The binder covers a patch of a DinB family protein from Chitinophagaceae where helices meet loops, a surface that mixes hydrophobic side chains with histidines and charged groups.

Target sequence: MRGGSRTFKHQKREPMNLDAYFQQLDQQEAEALQLADQLPPDLPAPAEGRWSPLQELEHICLTEALVRKVLRHPSDKRAGVPELFGNQRLEKLVVAGRKSPIEAPEYLHPKGRLATAADFGHCFRAQRAELKEDLGSGRILPDDRTHPHPVLGELTIADWLYFLVQHTQRHLVSLRESLQTATSS

Starting binder sequence: MEEEMTREEREELREELLEMMDENFEPFKKFVLEIIKDGDEDDEEELEAAFAERFEFKDIIDELLSQ

Structure prediction before any mutation:
Amino acid sequence: MRGGSRTFKHQKREPMNLDAYFQQLDQQEAEALQLADQLPPDLPAPAEGRWSPLQELEHICLTEALVRKVLRHPSDKRAGVPELFGNQRLEKLVVAGRKSPIEAPEYLHPKGRLATAADFGHCFRAQRAELKEDLGSGRILPDDRTHPHPVLGELTIADWLYFLVQHTQRHLVSLRESLQTATSS
Amino acid sequence: MEEEMTREEREELREELLEMMDENFEPFKKFVLEIIKDGDEDDEEELEAAFAERFEFKDIIDELLSQ
Repeated sequence: MRGGSRTFKHQKREPMNLDAYFQQLDQQEAEALQLADQLPPDLPAPAEGRWSPLQELEHICLTEALVRKVLRHPSDKRAGVPELFGNQRLEKLVVAGRKSPIEAPEYLHPKGRLATAADFGHCFRAQRAELKEDLGSGRILPDDRTHPHPVLGELTIADWLYFLVQHTQRHLVSLRESLQTATSS
Repeated sequence: MEEEMTREEREELREELLEMMDENFEPFKKFVLEIIKDGDEDDEEELEAAFAERFEFKDIIDELLSQ
């Protein structure tokens, strides 16, 4: 018998703690808004082919908007457990080792719909309030239904919720580095 | 106490993630195109942001291996 182990899949049977998740959302929202306010206006991309900080803020809003649509979409697929990865594992996969945004094909670059950090603040606060309303009303239930993720495969609703915050965290790490570089010059 | 991954475990994870990324993009693409068909407005910029994830994630994987 091969020594392969299903313990590499970290499955949790306990449901997501919504109060803790709301606190995570609020703490991250405060961090994101603070960074957006501190970034110099019109800070350019750090290199050709990379995103400017304002494009990166726009990308956060666009990604969270799509993920909320994923979360609200019906699914008849079930994993049998509420979490296939969990918050800690997703942090390590999504955030760990993160540096400046990598070059993507130009047609995938944010198009510049956010003119200012205040535009980001408006968008981000509104979207996070809608997400919390969806969770509080039961329109989004963090159960074992699944939707496909472009890298990780099928994720449960709870895993998608953790991906949302960890993806944003990936970009907040990048934005904080941009701020540090701008203030060191 | 959180357990750190060994170098061998990191390399196995990297290989698994690359294979998953190669396999998982097309099912995701079909899924989000279905979501768009249900909406009033195409969300082309949201789709573009979602499609960028494979490039962002590939950079993270390559960074882990540069050590």

The binder's first helix lies along the target's H147 to G153 stretch and reaches its V70 and H73. The second crosses the target's L62 and L66 and continues toward H59, R170 and H171.

All structures and binding effects here are computed, and none has been measured. Each candidate changes the binder and is compared with the reference, the best design so far, initially the starting sequence.

## Candidate 1

A52->G + E56->D is computed to be unfavorable. In the reference, binder A52 rests against target W51, while binder E56 hydrogen-bonds to the target's H59 and H171 and forms a salt bridge with R170. Neither replacement keeps a steady contact, and the binder shifts. Aspartate has the same charge but may be too short, and glycine may also loosen the helix.

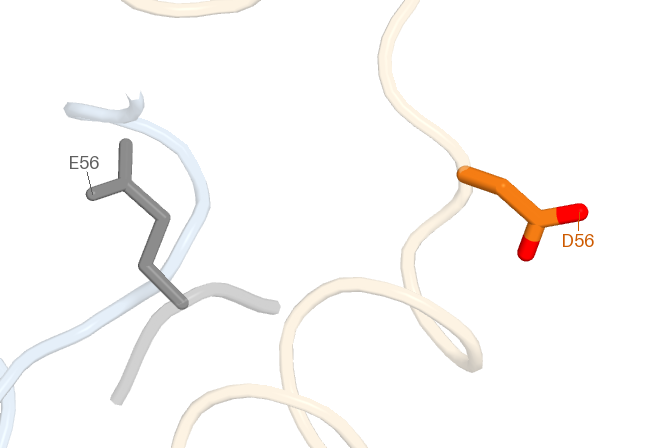
E56->D with the old binder overlaid on the new pose, old side chain gray and new orange; target residues, blue in these close-ups, are too distant to appear. Only one of the repeated predictions is pictured each time, with dashes for its possible hydrogen bonds; the text counts only contacts that most of the models share.

## Candidate 2

With F28->Y + E56->N, predicted affinity decreases sharply. The binder cannot be placed reliably, so only the old contacts offer clues. Binder F28 lies against target H149 and P150, where an added hydroxyl may fit poorly, and asparagine lacks the charge that pairs binder E56 with target R170.

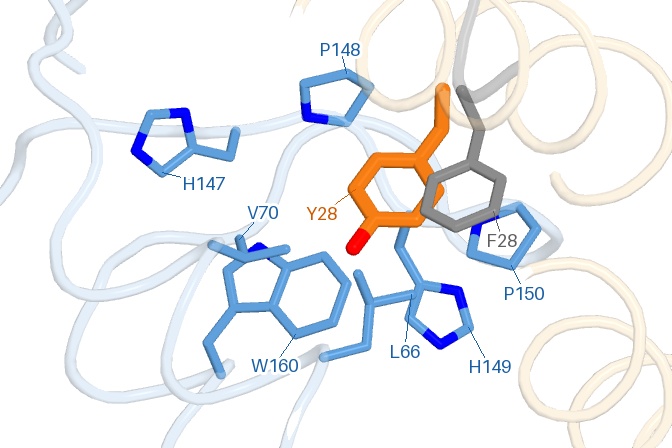
F28->Y overlaid on the reference pose, near target L66, V70, H147 to P150 and W160.

## Candidate 3

E48->V + E56->Q scores far below the reference. Binder E48 gives up its packing on target L108 and its salt bridge with K111. Binder Q56 holds no steady contact despite matching glutamate's length, and the pose moves. Charge may matter at either site, but the pair does not separate them.

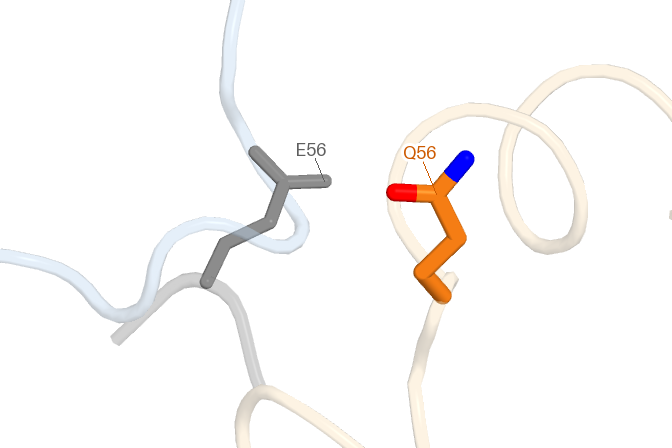
E56->Q with the old binder overlaid on the new pose and no target residue close enough to draw.

## Candidate 4

A49->N + R54->S is strongly disfavored by the calculation. Binder A49 sits against target L62, and binder R54 only grazes target V151. Both contacts lapse as the binder shifts. A larger, polar asparagine plausibly suits the leucine surface poorly, though serine could also weaken the helix.

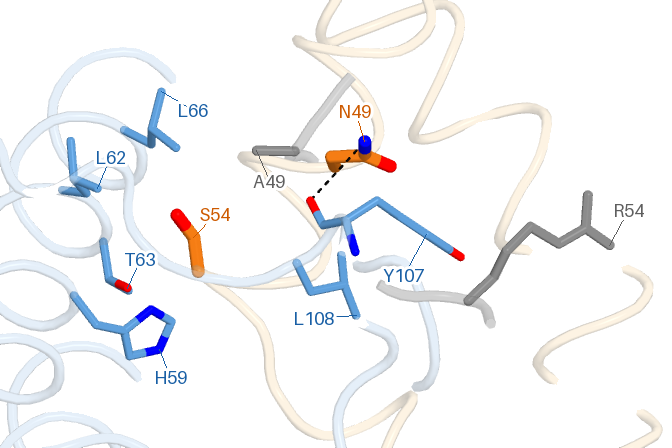
A49->N + R54->S with the old binder overlaid on the new pose, near target H59, L62, T63, L66 and L108.

## Candidate 5

L17->K + E46->D is inferior by the score. Binder L17 loses its light touch on target L93. Binder D46 keeps the salt bridge with target K69 and the contact with L66, but in a shifted pose it misses L62 and A65. Glutamate's extra methylene may therefore supply useful packing.

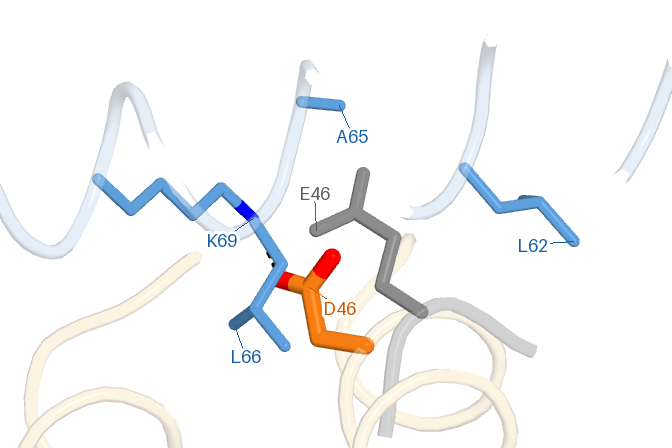
E46->D beside target L62, A65, L66 and K69.

## Candidate 6

Predicted affinity falls steeply with N24->M + E56->Q, and no trustworthy pose emerges. In the reference, binder N24 hydrogen-bonds to the backbone of target V151 and lies against G153. Methionine has no amide to make that bond, and glutamine again removes the charge at binder position 56. Either loss could be responsible.

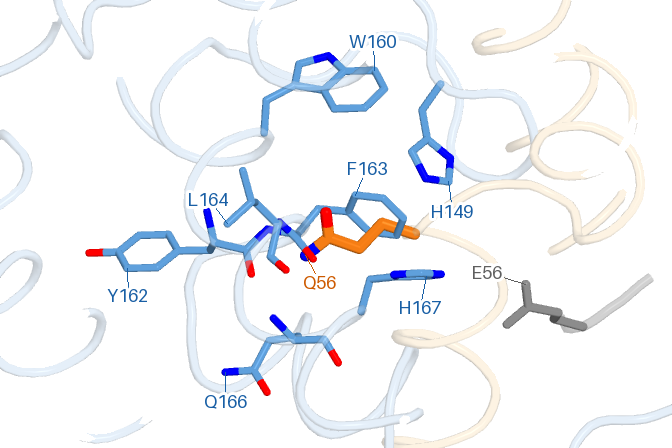
E56->Q overlaid on the reference pose, near target H149, W160, F163 and H167.

## Candidate 7

E46->D + F51->L is computed to be highly unfavorable. Binder D46 again holds target L66 and K69 while losing L62 and A65, and binder L51 still meets target L108, as the phenylalanine does. Nearby, binder D43 loses its salt bridge with target K69. These modest differences do not readily explain so large a drop.

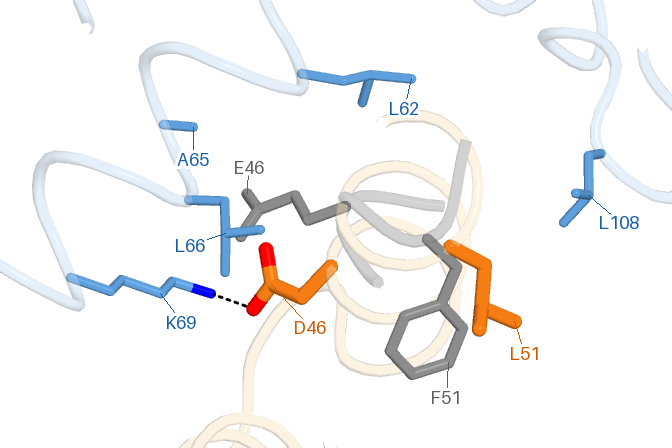
E46->D + F51->L with target L62, A65, L66, K69 and L108.

## Candidate 8

E3->D + E46->G scores below the reference. Binder E3 loses only a marginal contact with target K92. Glycine at binder position 46 forfeits the salt bridge with target K69 and merely brushes L62 and L66. That seems the likelier cost, since both shorter residues tried here cover less of this target helix.

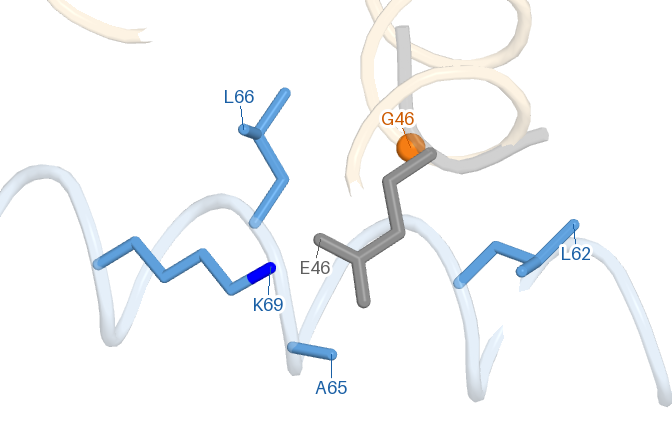
E46->G facing target L62, A65, L66 and K69.

## Candidate 9

The calculation heavily disfavors N24->L + E48->P and yields no dependable pose. Like methionine, leucine at binder position 24 cannot hydrogen-bond to the backbone of target V151. Proline removes the charge facing target K111 and, lacking a backbone NH, may disrupt the binder's second helix.

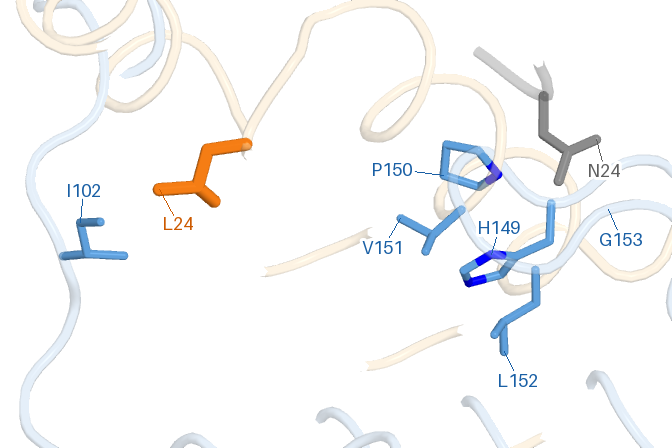
N24->L overlaid on the reference pose, beside target I102 and H149 to G153.

## Candidate 10

For F31->V + F57->Y, predicted affinity decreases. Binder F31 spans the target's V70, H73, H147 and P148, whereas valine reaches only P148. Binder Y57 keeps target V151 but loses L93 and V94. Both changes plausibly thin the hydrophobic packing, one by shrinking a side chain and the other by adding a polar tip.

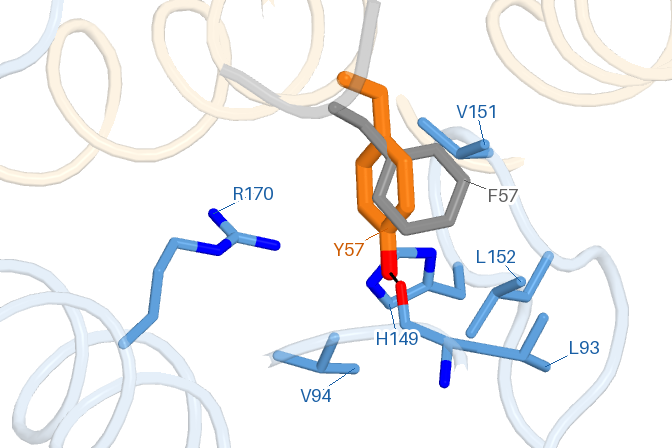
F57->Y among target L93, V94, H149, V151, L152 and R170.

## Candidate 11

F28->M + A50->V is far inferior by the score, and the binder's placement is uncertain. Flexible methionine may not reproduce the flat ring that binder F28 presents to target H149 and P150. Binder A50 sits against target L66, where branched valine could be crowded, and valine also favors helices less than alanine does.

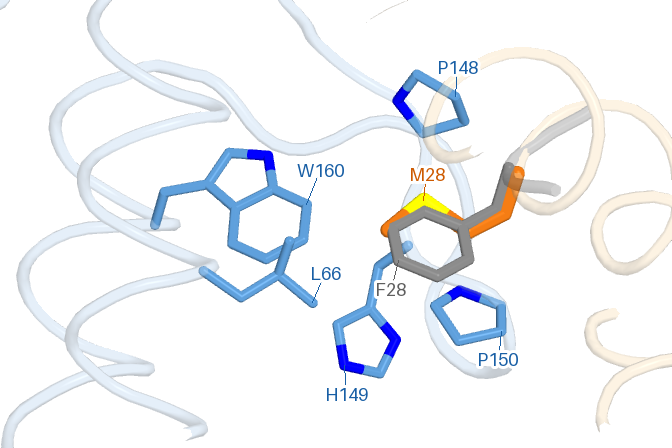
F28->M with target L66, P148, H149, P150 and W160.

## Candidate 12

F31->Y + E56->S also scores far below the reference, without a reliable pose. Tyrosine adds a hydroxyl to the binder ring that fits between target V70, H73, H147 and P148. Serine has neither the reach nor the charge of binder E56, so the result cannot be assigned to the tyrosine alone.

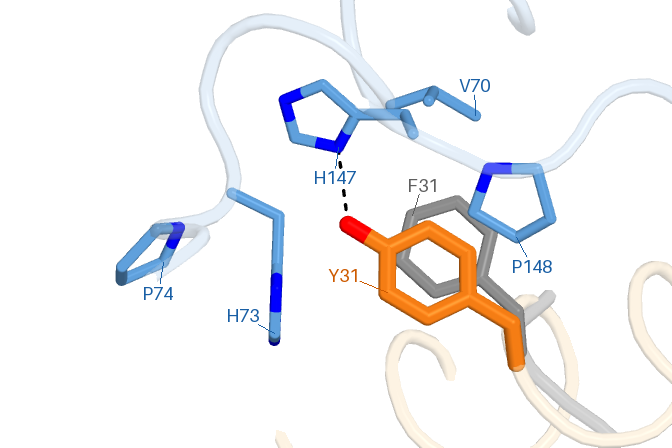
F31->Y with target V70, H73, P74, H147 and P148.

## Candidate 13

L17->G + E56->Y brings a large decrease in predicted affinity. Binder G17 has no steady contact. In a shifted pose, binder Y56 lies against target W51 and I102 and makes a backbone hydrogen bond with R170, but the salt bridge and the bonds to H59 and H171 are gone. The new packing may be poor compensation for that polar network.

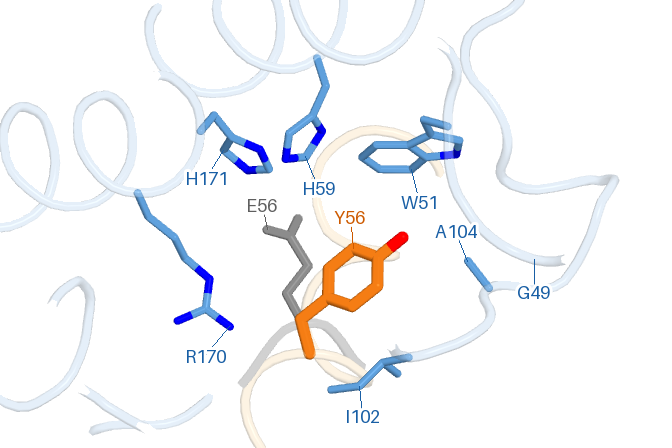
E56->Y near target W51, H59, I102, R170 and H171.

## Candidate 14

F31->I + E63->M is computed to be very unfavorable. Binder I31 retains target V70, H73 and P148 but loses H147. Binder M63 settles against target K92 and G97, where glutamate only skims G97, and the pose shifts. Isoleucine keeps more contacts than valine, yet this pair fares worse than Candidate 10, a difference these contacts leave unexplained.

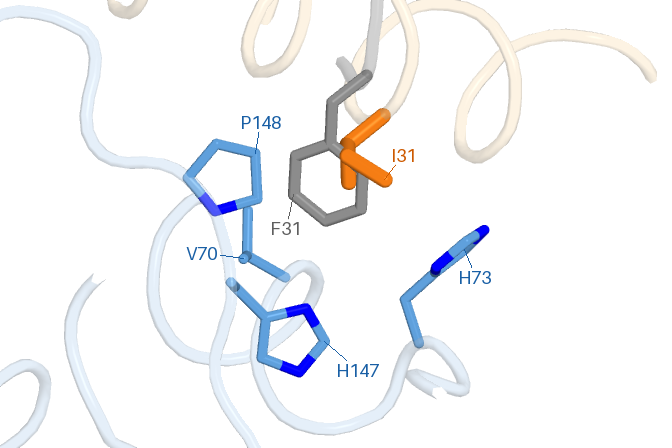
F31->I beside target V70, H73, H147 and P148.

## Candidate 15

V32->F + E53->V is far superior by the score and becomes the reference. Binder V32 hardly reaches target L66, whereas phenylalanine packs against L66, K69 and V70. Binder V53 keeps target F163 and adds H167, giving up glutamate's contact with P150 and its salt bridge with R170. Binder F28 also gains target L66 and P148.

The ring probably fills an underused hydrophobic space, while valine may spare the cost of burying a charge beside target F163. How the gain divides between them is unknown.

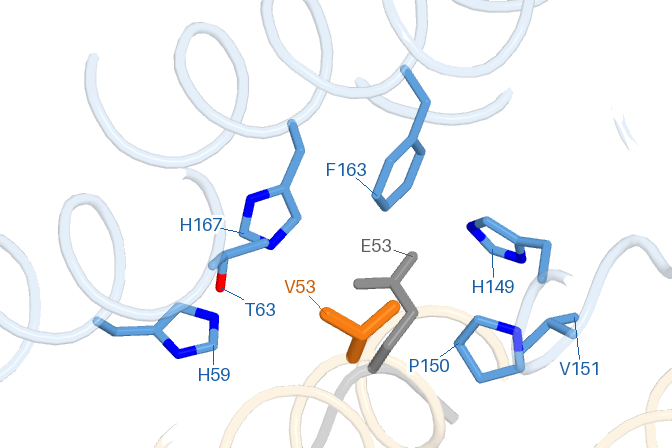
E53->V among target H59, T63, H149 to V151, F163 and H167.

## Candidate 16

E16->D + F55->L, made on this new reference, scores about level with it and is not kept. Binder D16 loses glutamate's contact with target R6 and its hydrogen bond to the T7 backbone. Binder L55 keeps target A104 but drops P105 and L108. These contacts may contribute little, or gains elsewhere, such as binder M21 on target V151, may offset them.

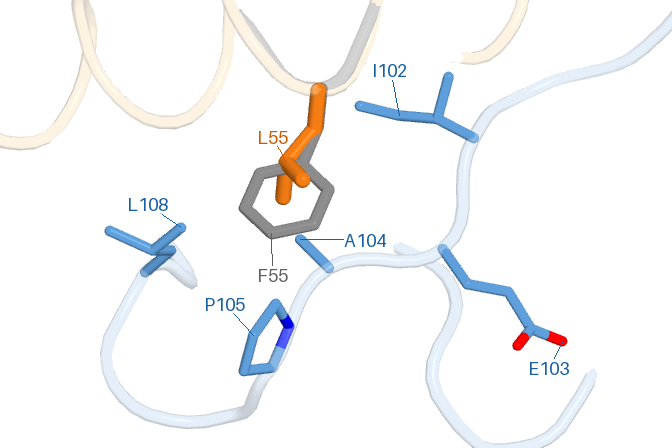
F55->L against target I102 to P105 and L108.

## Candidate 17

E9->R + E56->K is strongly disfavored by the calculation, which cannot settle on a pose. Binder E9 has only a faint contact with target T7. Binder E56, by contrast, now hydrogen-bonds to the target's H59, H167 and H171. Lysine cannot accept hydrogen bonds and would put a positive charge beside target R170, making it the likelier cause.

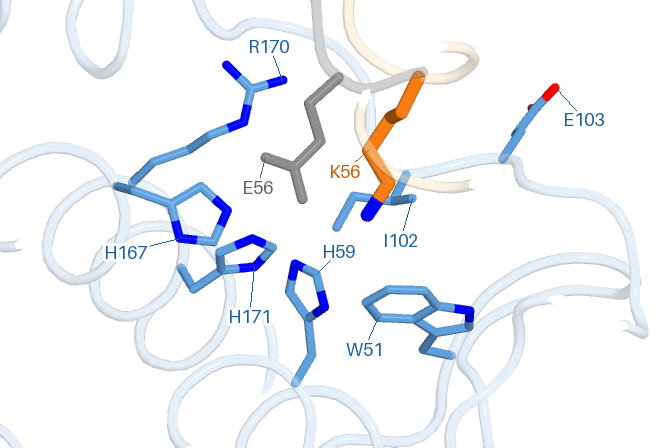
E56->K overlaid on the reference pose, near target W51, H59, H167, R170 and H171.

## Candidate 18

With A52->Q + D59->Q, predicted affinity increases, and both changes are kept. Binder Q52 retains alanine's contact with target W51 and adds packing and hydrogen bonds to H59 and the L108 backbone. Binder Q59 trades aspartate's salt bridge with target R170 for hydrogen bonds to the backbone of P101 and E103, and rests against I102. Glutamine's long arm and amide tip seem suited to the exposed backbone of this loop, though neither change is tested alone.

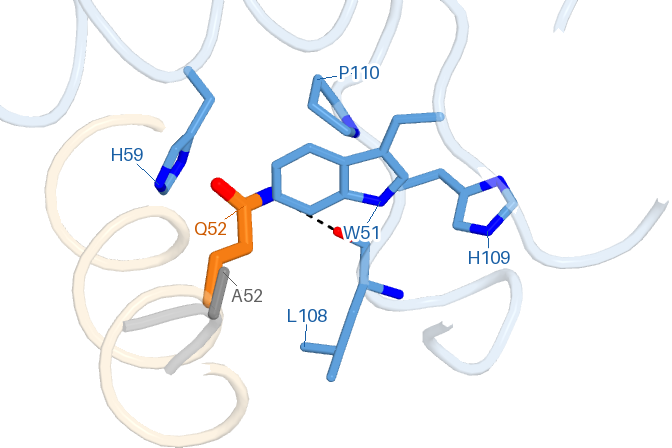
A52->Q with target W51, H59, L108, H109 and P110.

## What the predictions favor

The best design overall is Candidate 18, carrying V32->F + A52->Q + E53->V + D59->Q. It scores far above the start, and its interface is predicted with confidence.

Final binder sequence: MEEEMTREEREELREELLEMMDENFEPFKKFFLEIIKDGDEDDEEELEAAFQVRFEFKQIIDELLSQ

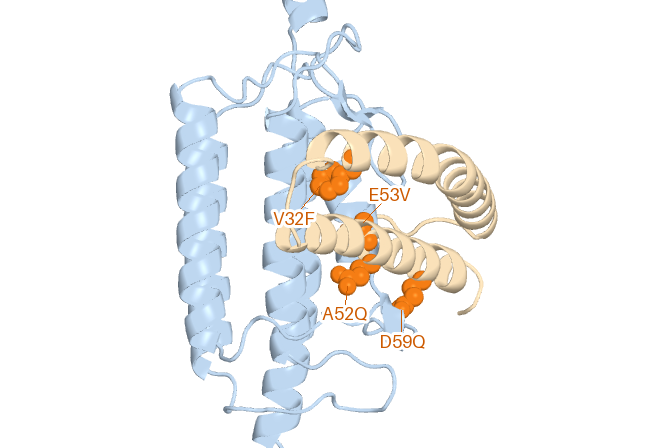
The final complex, target pale blue and binder pale orange, with side chains that differ from the start as orange spheres.

Because every change comes paired, preferences at single positions are inferences. The predictions favor phenylalanines at binder positions 28, 31 and 32, covering the target's L66, V70, H73 and H147 to P150, and another at 57 against target L93 and V151. They favor compact nonpolar residues on the second helix: A49 against target L62, A50 against P150, and V53 against F163 and H167.

Around that packing, the favored polar groups have specific partners. Binder E56 meets the target's H59, H167, H171 and R170, and every candidate replacing it scores lower. Binder E46 combines packing with a salt bridge to target K69, while the amides of binder N24, Q52 and Q59 bond to target loop backbone.

The predictions argue against shortening binder E46 or E56, neutralizing or reversing the charge at 56, making position 24 hydrophobic, and shrinking or hydroxylating the rings at 28, 31 and 57. Salt bridges are not equally worth preserving, since both favorable candidates give one up while gaining packing or hydrogen bonds.